The target was a surface antigen domain-containing protein from Hoeflea olei, possibly a single domain of it. Its site was a set of strands and the loops around them, with a short helix alongside.

Target sequence: MSALTIDDSTTGAITPLSADSEIQSDSTVIRDLVGALGQAGMAEPQPWSNTLTGSAGVIGGVTAVADGARACRQFRTTRHSYDGVGMFEGRVCQRPDGGWDLLNFDRIGA

Starting design, a 74-residue minibinder: SEELLKKWRNFLEYVKRLEKEGKIDKEEIERQFEELWEELQEEVSKEDSKEEKRELFRKFAELIPRVEFILASQ

The two are predicted to dock like this:
């Protein structure tokens, strides 16, 4: 019970993502990129773009974090879009099937 | 906007050259980045709809993170 490993809803994951569907779409691109990084890639900045939204940015500061038995990664990224620029942070955690869940994607600062 | 796109492309090439030569002044390049970013936001603000704003911005979306990536690597 103590390490409720796959229940995405019981830790920071229940915090709603932004209601902006474009930010949600970008978060999916970012989730997949962060999940696919190898060890060397986690140490380096990673550019991304989303052709659906026109948004783009650079992921940096990806660190491995354990959440019980789950492999998780904490990250930060810039997000440039037609309506401005922001810095976001989030966490992705690996599912047993090898996919990745995005637990949160929150604007930092301002 | 074709003129601004050319400015962004030239800026990326300029920053790449400075990176190769080991001559990046991060604060100066950030200032120039911000100036071009503000020009882009001004052009985007003139479009009438969200879709038109997105379409205009999309032309720049690959260039912006390339410069940012170089700066983040310094």
């Amino acid at each position: 019970m103590s390490a409720l490993t796959i229940d995405d809803s019981t830790t920071g994951a229940i915090t709603p993502l932004s209601a902006d569907s474009e930010i949600q779409s970008d978060s999916t691109v970012i989730r997949d990129l962060v999940g696919a990084l190898g060890q060397a890639g986690m140490a380096e900045p990673q550019p991304w773009s989303n052709t659906l939204t026109g948004s783009a940015g650079v992921i940096g500061g990806v660190t491995a974090v354990a959440d019980g038995a789950r492999a998780c990664r904490q990250f930060r990224t810039t997000r440039h879009s037609y309506d401005g620029v922001g810095m976001f942070e989030g966490r992705v955690c690996q599912r047993p099937d090898g996919g990745w869940d995005l637990l949160n994607f929150d604007r930092i600062g301002a | 906007s074709e003129e601004l796109l050319k400015k962004w492309r030239n800026f990326l090439e300029y920053v790449k050259r400075l990176e190769k030569e080991g001559k990046i002044d991060k604060e100066e390049i950030e200032r120039q980045f911000e100036e071009l970013w503000e020009e882009l936001q001004e052009e985007v603000s003139k479009e009438d709809s969200k879709e038109e704003k997105r379409e205009l911005f999309r032309k720049f979306a690959e260039l912006i993170p390339r410069v940012e990536f170089i700066l983040a690597s310094q």

All structures and effects on binding described here were computed, not measured. Replacements always refer to the binder, and each variant was compared with the parent, the best design up to that point.

The first variant was p.Arg54Ala/p.Glu68Lys, both in helix 3. Arg54 had formed a salt bridge with target Glu22 and lain against Thr53 and Tyr82; Glu68 had hydrogen-bonded to target Thr78 and His80 and touched Val58. For this binder, the pair was predicted to hinder binding severely. No reliable placement on the target emerged. Removing two polar anchors was the likely cause, though their shares could not be separated.

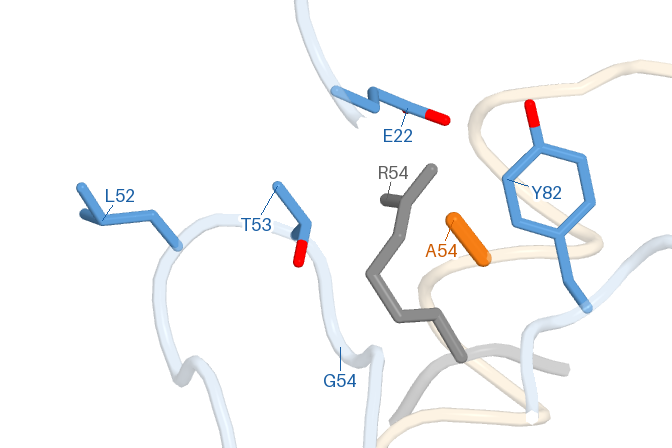
The p.Arg54Ala site near target Glu22, Thr53 and Tyr82, with the old side chain gray, the new one orange and target residues blue. Each close-up shows one of several predicted models, with close polar atoms joined by dashes; a bond that most other predictions lack is treated as absent in the text.

Next came p.Lys50Arg, in helix 3, where the lysine had rested against target Tyr82. The predicted effect was favorable, and this variant became the parent. Arginine kept the packing and added a hydrogen bond to Tyr82, probably because its guanidinium group offered more reach and more donors.

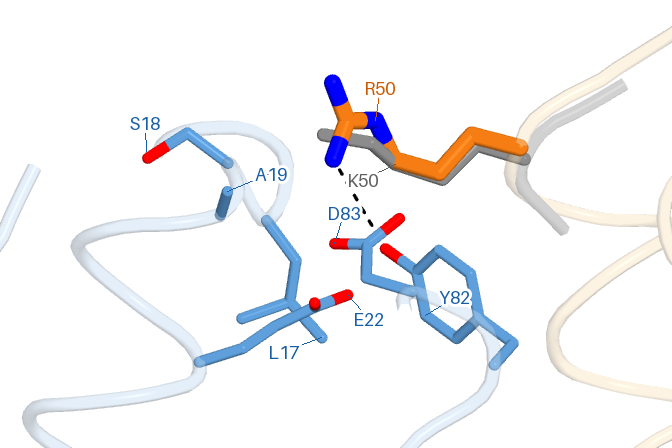
The p.Lys50Arg site with target Leu17, Glu22 and Tyr82.

In p.Phe33Met/p.Ser73Asp, Phe33 of helix 2 had only grazed target His80 in the parent, and Ser73 of helix 3 had grazed target Pro45. Predicted affinity declined. Met33 made no lasting target contact, and Asp73 remained marginal. Binder Arg50 gained a hydrogen bond to the backbone of target Leu17, while binder Arg58 lost one to that of Leu52. Neither replacement could be blamed individually.

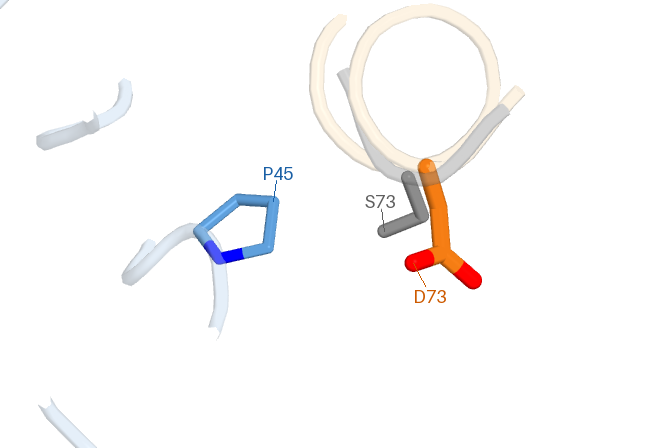
The p.Ser73Asp site with target Pro45.

The replacement p.Arg54Lys changed the residue that paired with target Glu22 and touched Thr53 and Tyr82. Modelled affinity for the target worsened. Lysine retained those contacts, and binder Arg50 even formed a salt bridge of its own with Glu22. The contacts did not explain the decline, which suggested that positive charge alone was insufficient here.

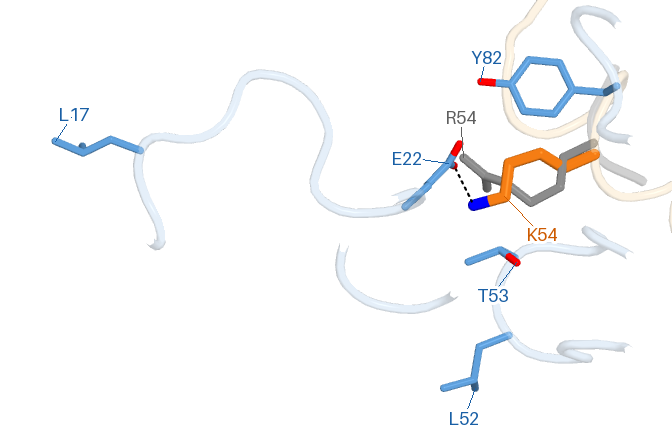
The p.Arg54Lys site with target Glu22, Thr53 and Tyr82.

With p.Ile64Tyr, a helix 3 isoleucine that had leaned on target His80 became aromatic. Against the parent, the variant was predicted to bind far more weakly. Tyrosine hydrogen-bonded to the backbone of target Gly54 and His80 and touched Ala56 and His80. Binder Arg50 and Glu68 also gained contacts, but binder Pro65 left target Gly57. The larger ring may have disturbed the seating of the helix, outweighing the new bonds.

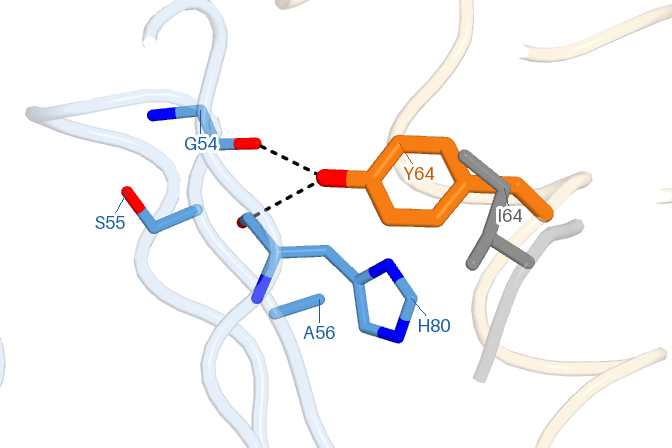
The p.Ile64Tyr site with target Gly54, Ala56 and His80.

The variant p.Phe33Ile/p.Ile64Met altered two neighbors of target His80, the first barely in contact and the second packed against it. Following these replacements, the modelled complex was much less stable. The binder had no well-defined position. Both side chains remained hydrophobic, so shape probably mattered, although the responsible position was unresolved.

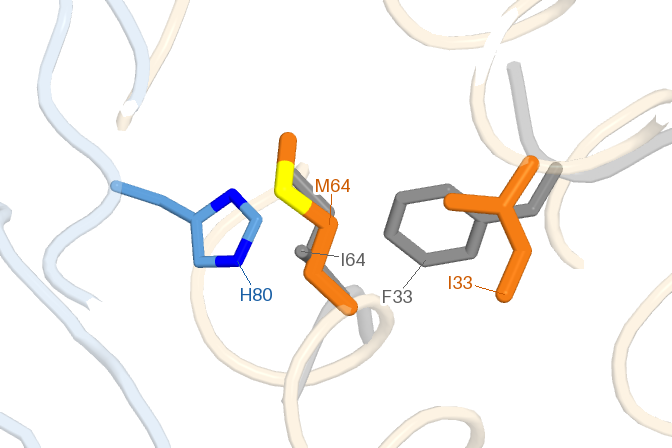
The p.Phe33Ile/p.Ile64Met sites with target His80.

The replacement p.Arg50Leu exchanged the arginine that had both packed against and hydrogen-bonded to target Tyr82. It was predicted to hinder binding greatly, and no dependable complex was obtained. Leucine was shorter than either lysine or arginine and had no charge or side-chain donor, so this position apparently needed a long, basic residue.

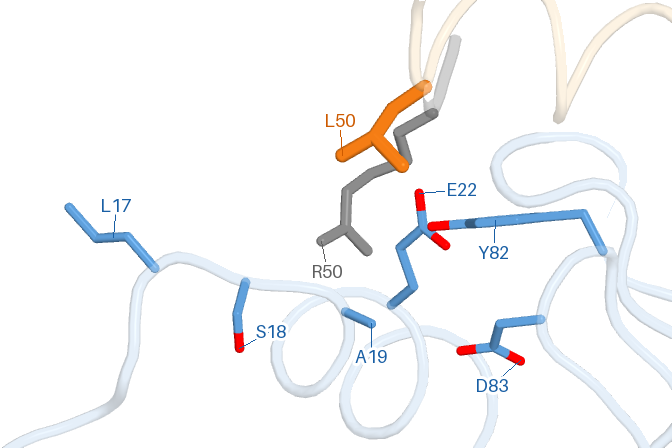
The p.Arg50Leu site with target Leu17, Glu22 and Tyr82.

In p.Phe33Trp, the ring at the fringe of target His80 was enlarged. The computed effect was strongly unfavorable. Tryptophan found no persistent target contact. Binder Glu68 settled against His80 but lost its hydrogen bond to target Thr78, while binder Arg58 and Pro65 lost their contacts with target Leu52 and Gly57. These indirect losses suggested that Phe33 helped position helix 3.

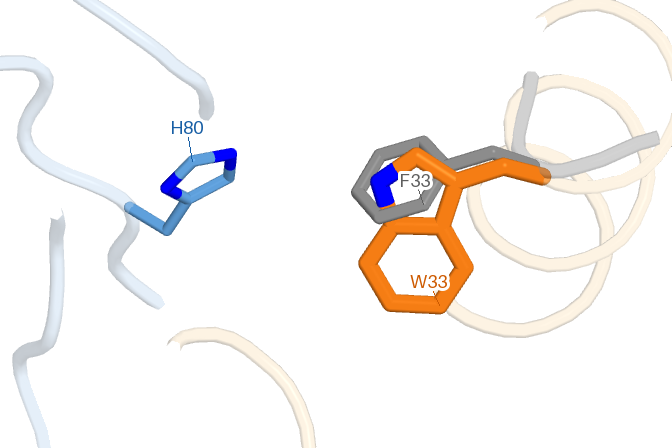
The p.Phe33Trp site with target His80.

The variant p.Gln41Met/p.Phe57His involved two helices. Gln41, in helix 2, had skimmed the target loop from Ser81 to Gly84; Phe57, in helix 3, had packed against target Gly54, His80, Ser81 and Tyr82. Predicted affinity improved on the parent, and both replacements were carried forward. Met41 still only brushed the loop. His57 kept the packing on His80, Ser81 and Tyr82 and hydrogen-bonded to the backbone of Gly54 and Ser81. A polar ring plausibly suited this exposed backbone, but neither replacement was tested alone.

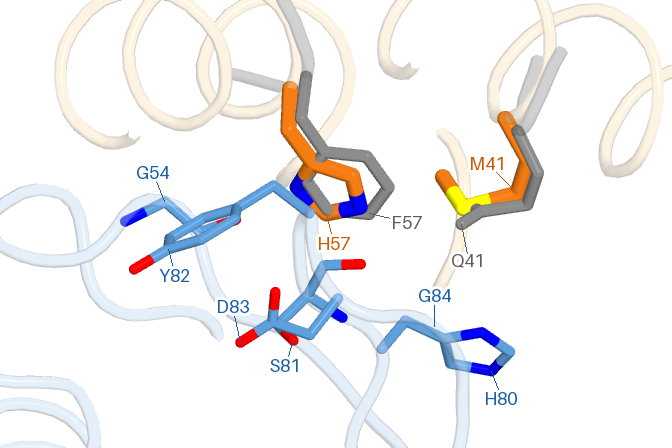
The p.Gln41Met/p.Phe57His sites with target Gly54, His80, Ser81 and Tyr82.

Then p.His57Leu/p.Glu68Ala replaced the histidine bonded to target Gly54 and Ser81 and the glutamate bonded to target Thr78 and His80. Modelled affinity worsened sharply, and the binding arrangement became uncertain. Neither new side chain could form hydrogen bonds, so the combined loss of polar contacts was a reasonable explanation.

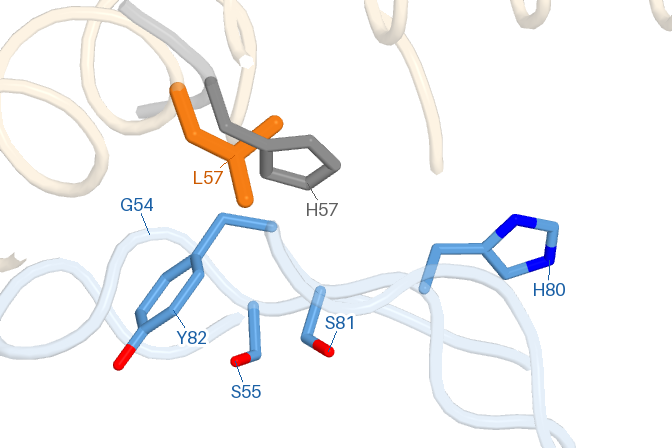
The p.His57Leu site with target Gly54, His80, Ser81 and Tyr82.

The single replacement p.His57Val addressed the same ring, which had sat against target His80, Ser81 and Tyr82. The variant was expected to bind more weakly than the parent. Valine touched only target Gly54 and Tyr82 and made no hydrogen bonds, while binder Arg54 gained contact with target Leu17. The histidine's reach and polarity both seemed useful.

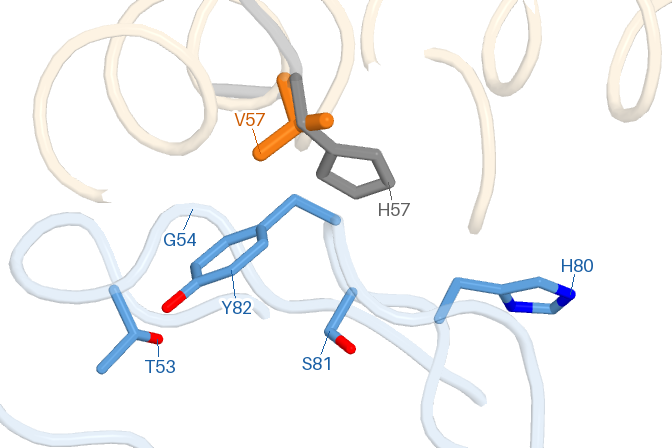
The p.His57Val site with target Gly54, His80, Ser81 and Tyr82.

In p.Lys53Val, the helix 3 lysine had lain along target Tyr82. Following the replacement, the complex was predicted to be far less stable, and its geometry could not be trusted. Lysine's long aliphatic stem could cover an aromatic ring, whereas valine was probably too short and less suited to a helix.

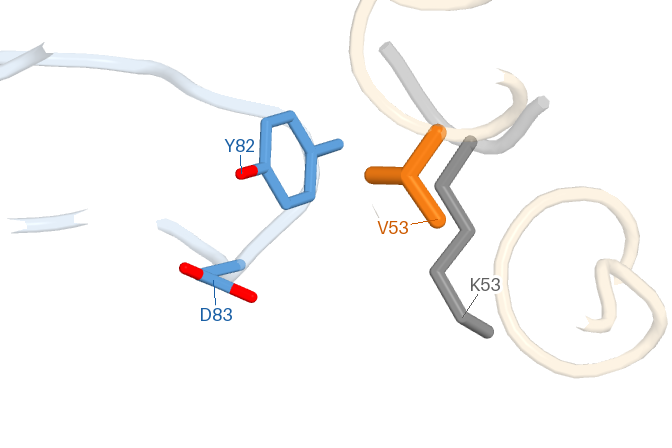
The p.Lys53Val variant laid onto the earlier design's pose, with target Tyr82 and Asp83.

The variant p.Arg54Gln/p.Ile64Arg changed the salt-bridge partner of target Glu22 and the isoleucine against target His80. Together the replacements were predicted to hinder binding severely. No credible docking resulted. Glutamine could not form the salt bridge, and arginine brought length and charge to a compact hydrophobic contact; either could have contributed.

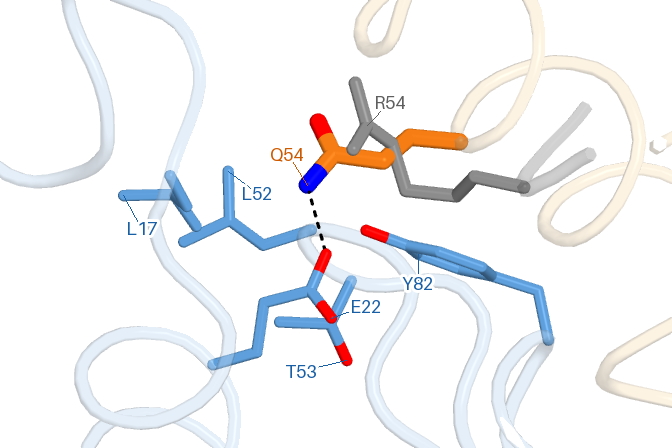
The p.Arg54Gln site with target Glu22, Thr53 and Tyr82.

Near the end of helix 3, p.Ala72Gly removed a methyl group that had touched target Pro45. The predicted effect was unfavorable. Glycine held no steady contact with the target, and its flexibility may also have loosened the helix.

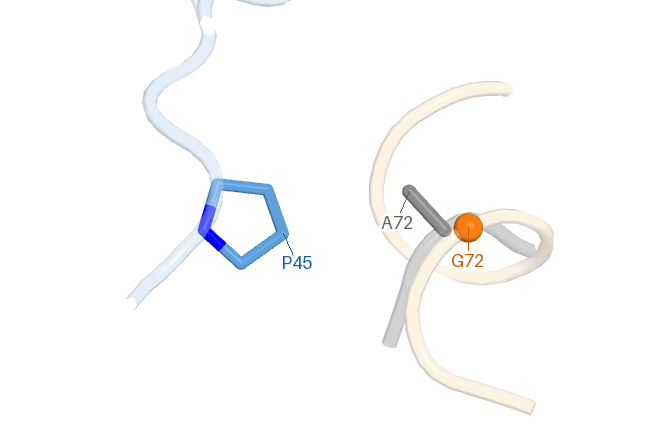
The p.Ala72Gly site with target Pro45.

The replacement p.Glu68Lys, this time alone, reversed the charge of the residue that had hydrogen-bonded to target Thr78 and His80 and touched Val58. Computed affinity fell from that of the parent. Lysine merely rested on His80. Its amine could not accept hydrogen bonds as the carboxylate had, which likely accounted for the decline.

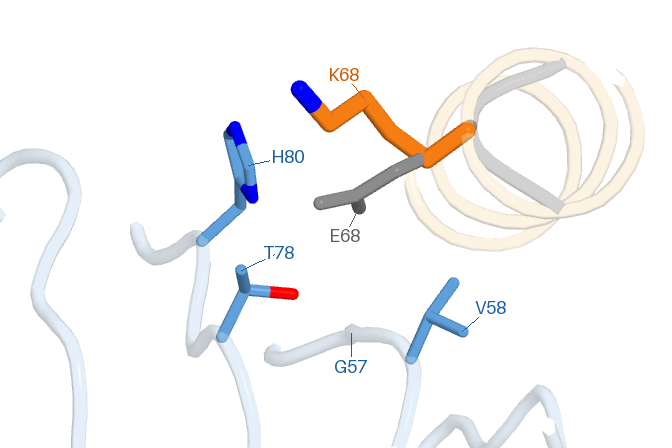
The p.Glu68Lys site with target Val58, Thr78 and His80.

In helix 2, p.Trp37Leu reduced a side chain that had covered target His80, Gly84 and Val85. Predicted affinity for the target improved, and the replacement was kept. Leucine touched only His80, so added contact at this position did not explain the gain. The smaller residue may have let the target loop sit closer to the binder.

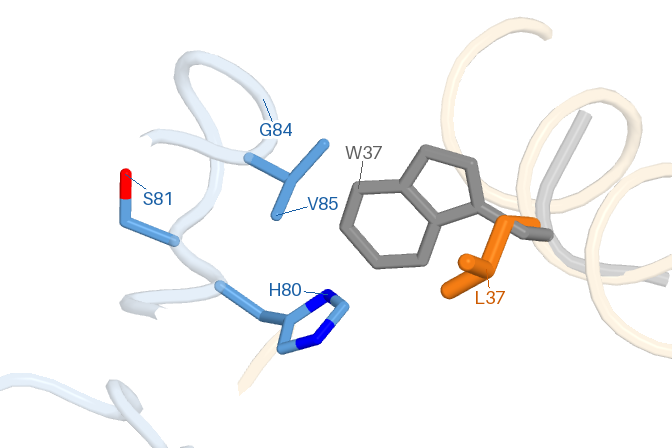
The p.Trp37Leu site with target His80, Gly84 and Val85.

The best design overall was p.Trp37Leu/p.Gln41Met/p.Lys50Arg/p.Phe57His, predicted to bind far better than the starting design, with a confidently modelled interface. In that complex, binder Met41 packed against target Tyr82, Asp83 and Gly84. Binder Arg50 still lay on Tyr82, but also touched target Ser18 and directed its hydrogen bond to the Leu17 backbone.

Final sequence: SEELLKKWRNFLEYVKRLEKEGKIDKEEIERQFEELLEELMEEVSKEDSREEKRELHRKFAELIPRVEFILASQ

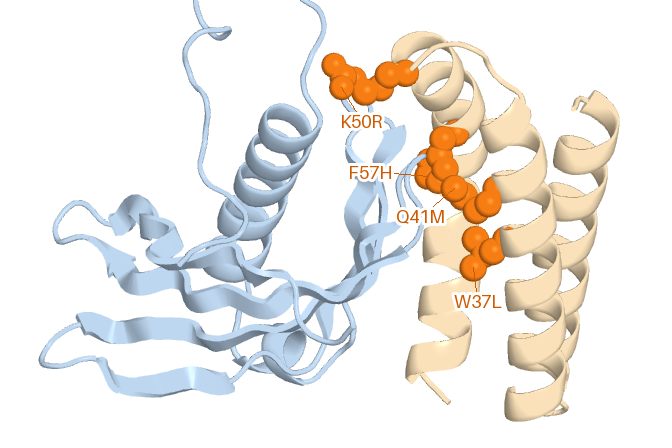
The whole final complex, with the target pale blue, the binder pale orange and the side chains that differ from the start as orange spheres.

The predictions favored a binder whose helix 3 carried the interface, centered on target Tyr82 and His80. Around Tyr82 they favored long basic side chains: arginine at binder position 50, lysine at 53, and arginine at 54, which also paired with target Glu22. Histidine at 57 combined ring packing with backbone hydrogen bonds, and binder Arg58, never varied, bonded to the backbone of target Thr51 and Leu52. Around His80 they favored compact hydrophobic residues, leucine at binder position 37 and isoleucine at 64, plus glutamate at 68 to engage target Thr78 and His80. Alanine at 72 preserved the contact with target Pro45, and phenylalanine at 33 was best retained despite its slight contact.

The predictions argued against short hydrophobic residues at binder positions 50, 53 and 57, lysine at 54 or 68, larger rings at 33 or 64, and glycine at 72. They favored fit over sheer contact, since tyrosine at 64 added hydrogen bonds yet fared much worse, while leucine at 37 touched less of the target and fared better.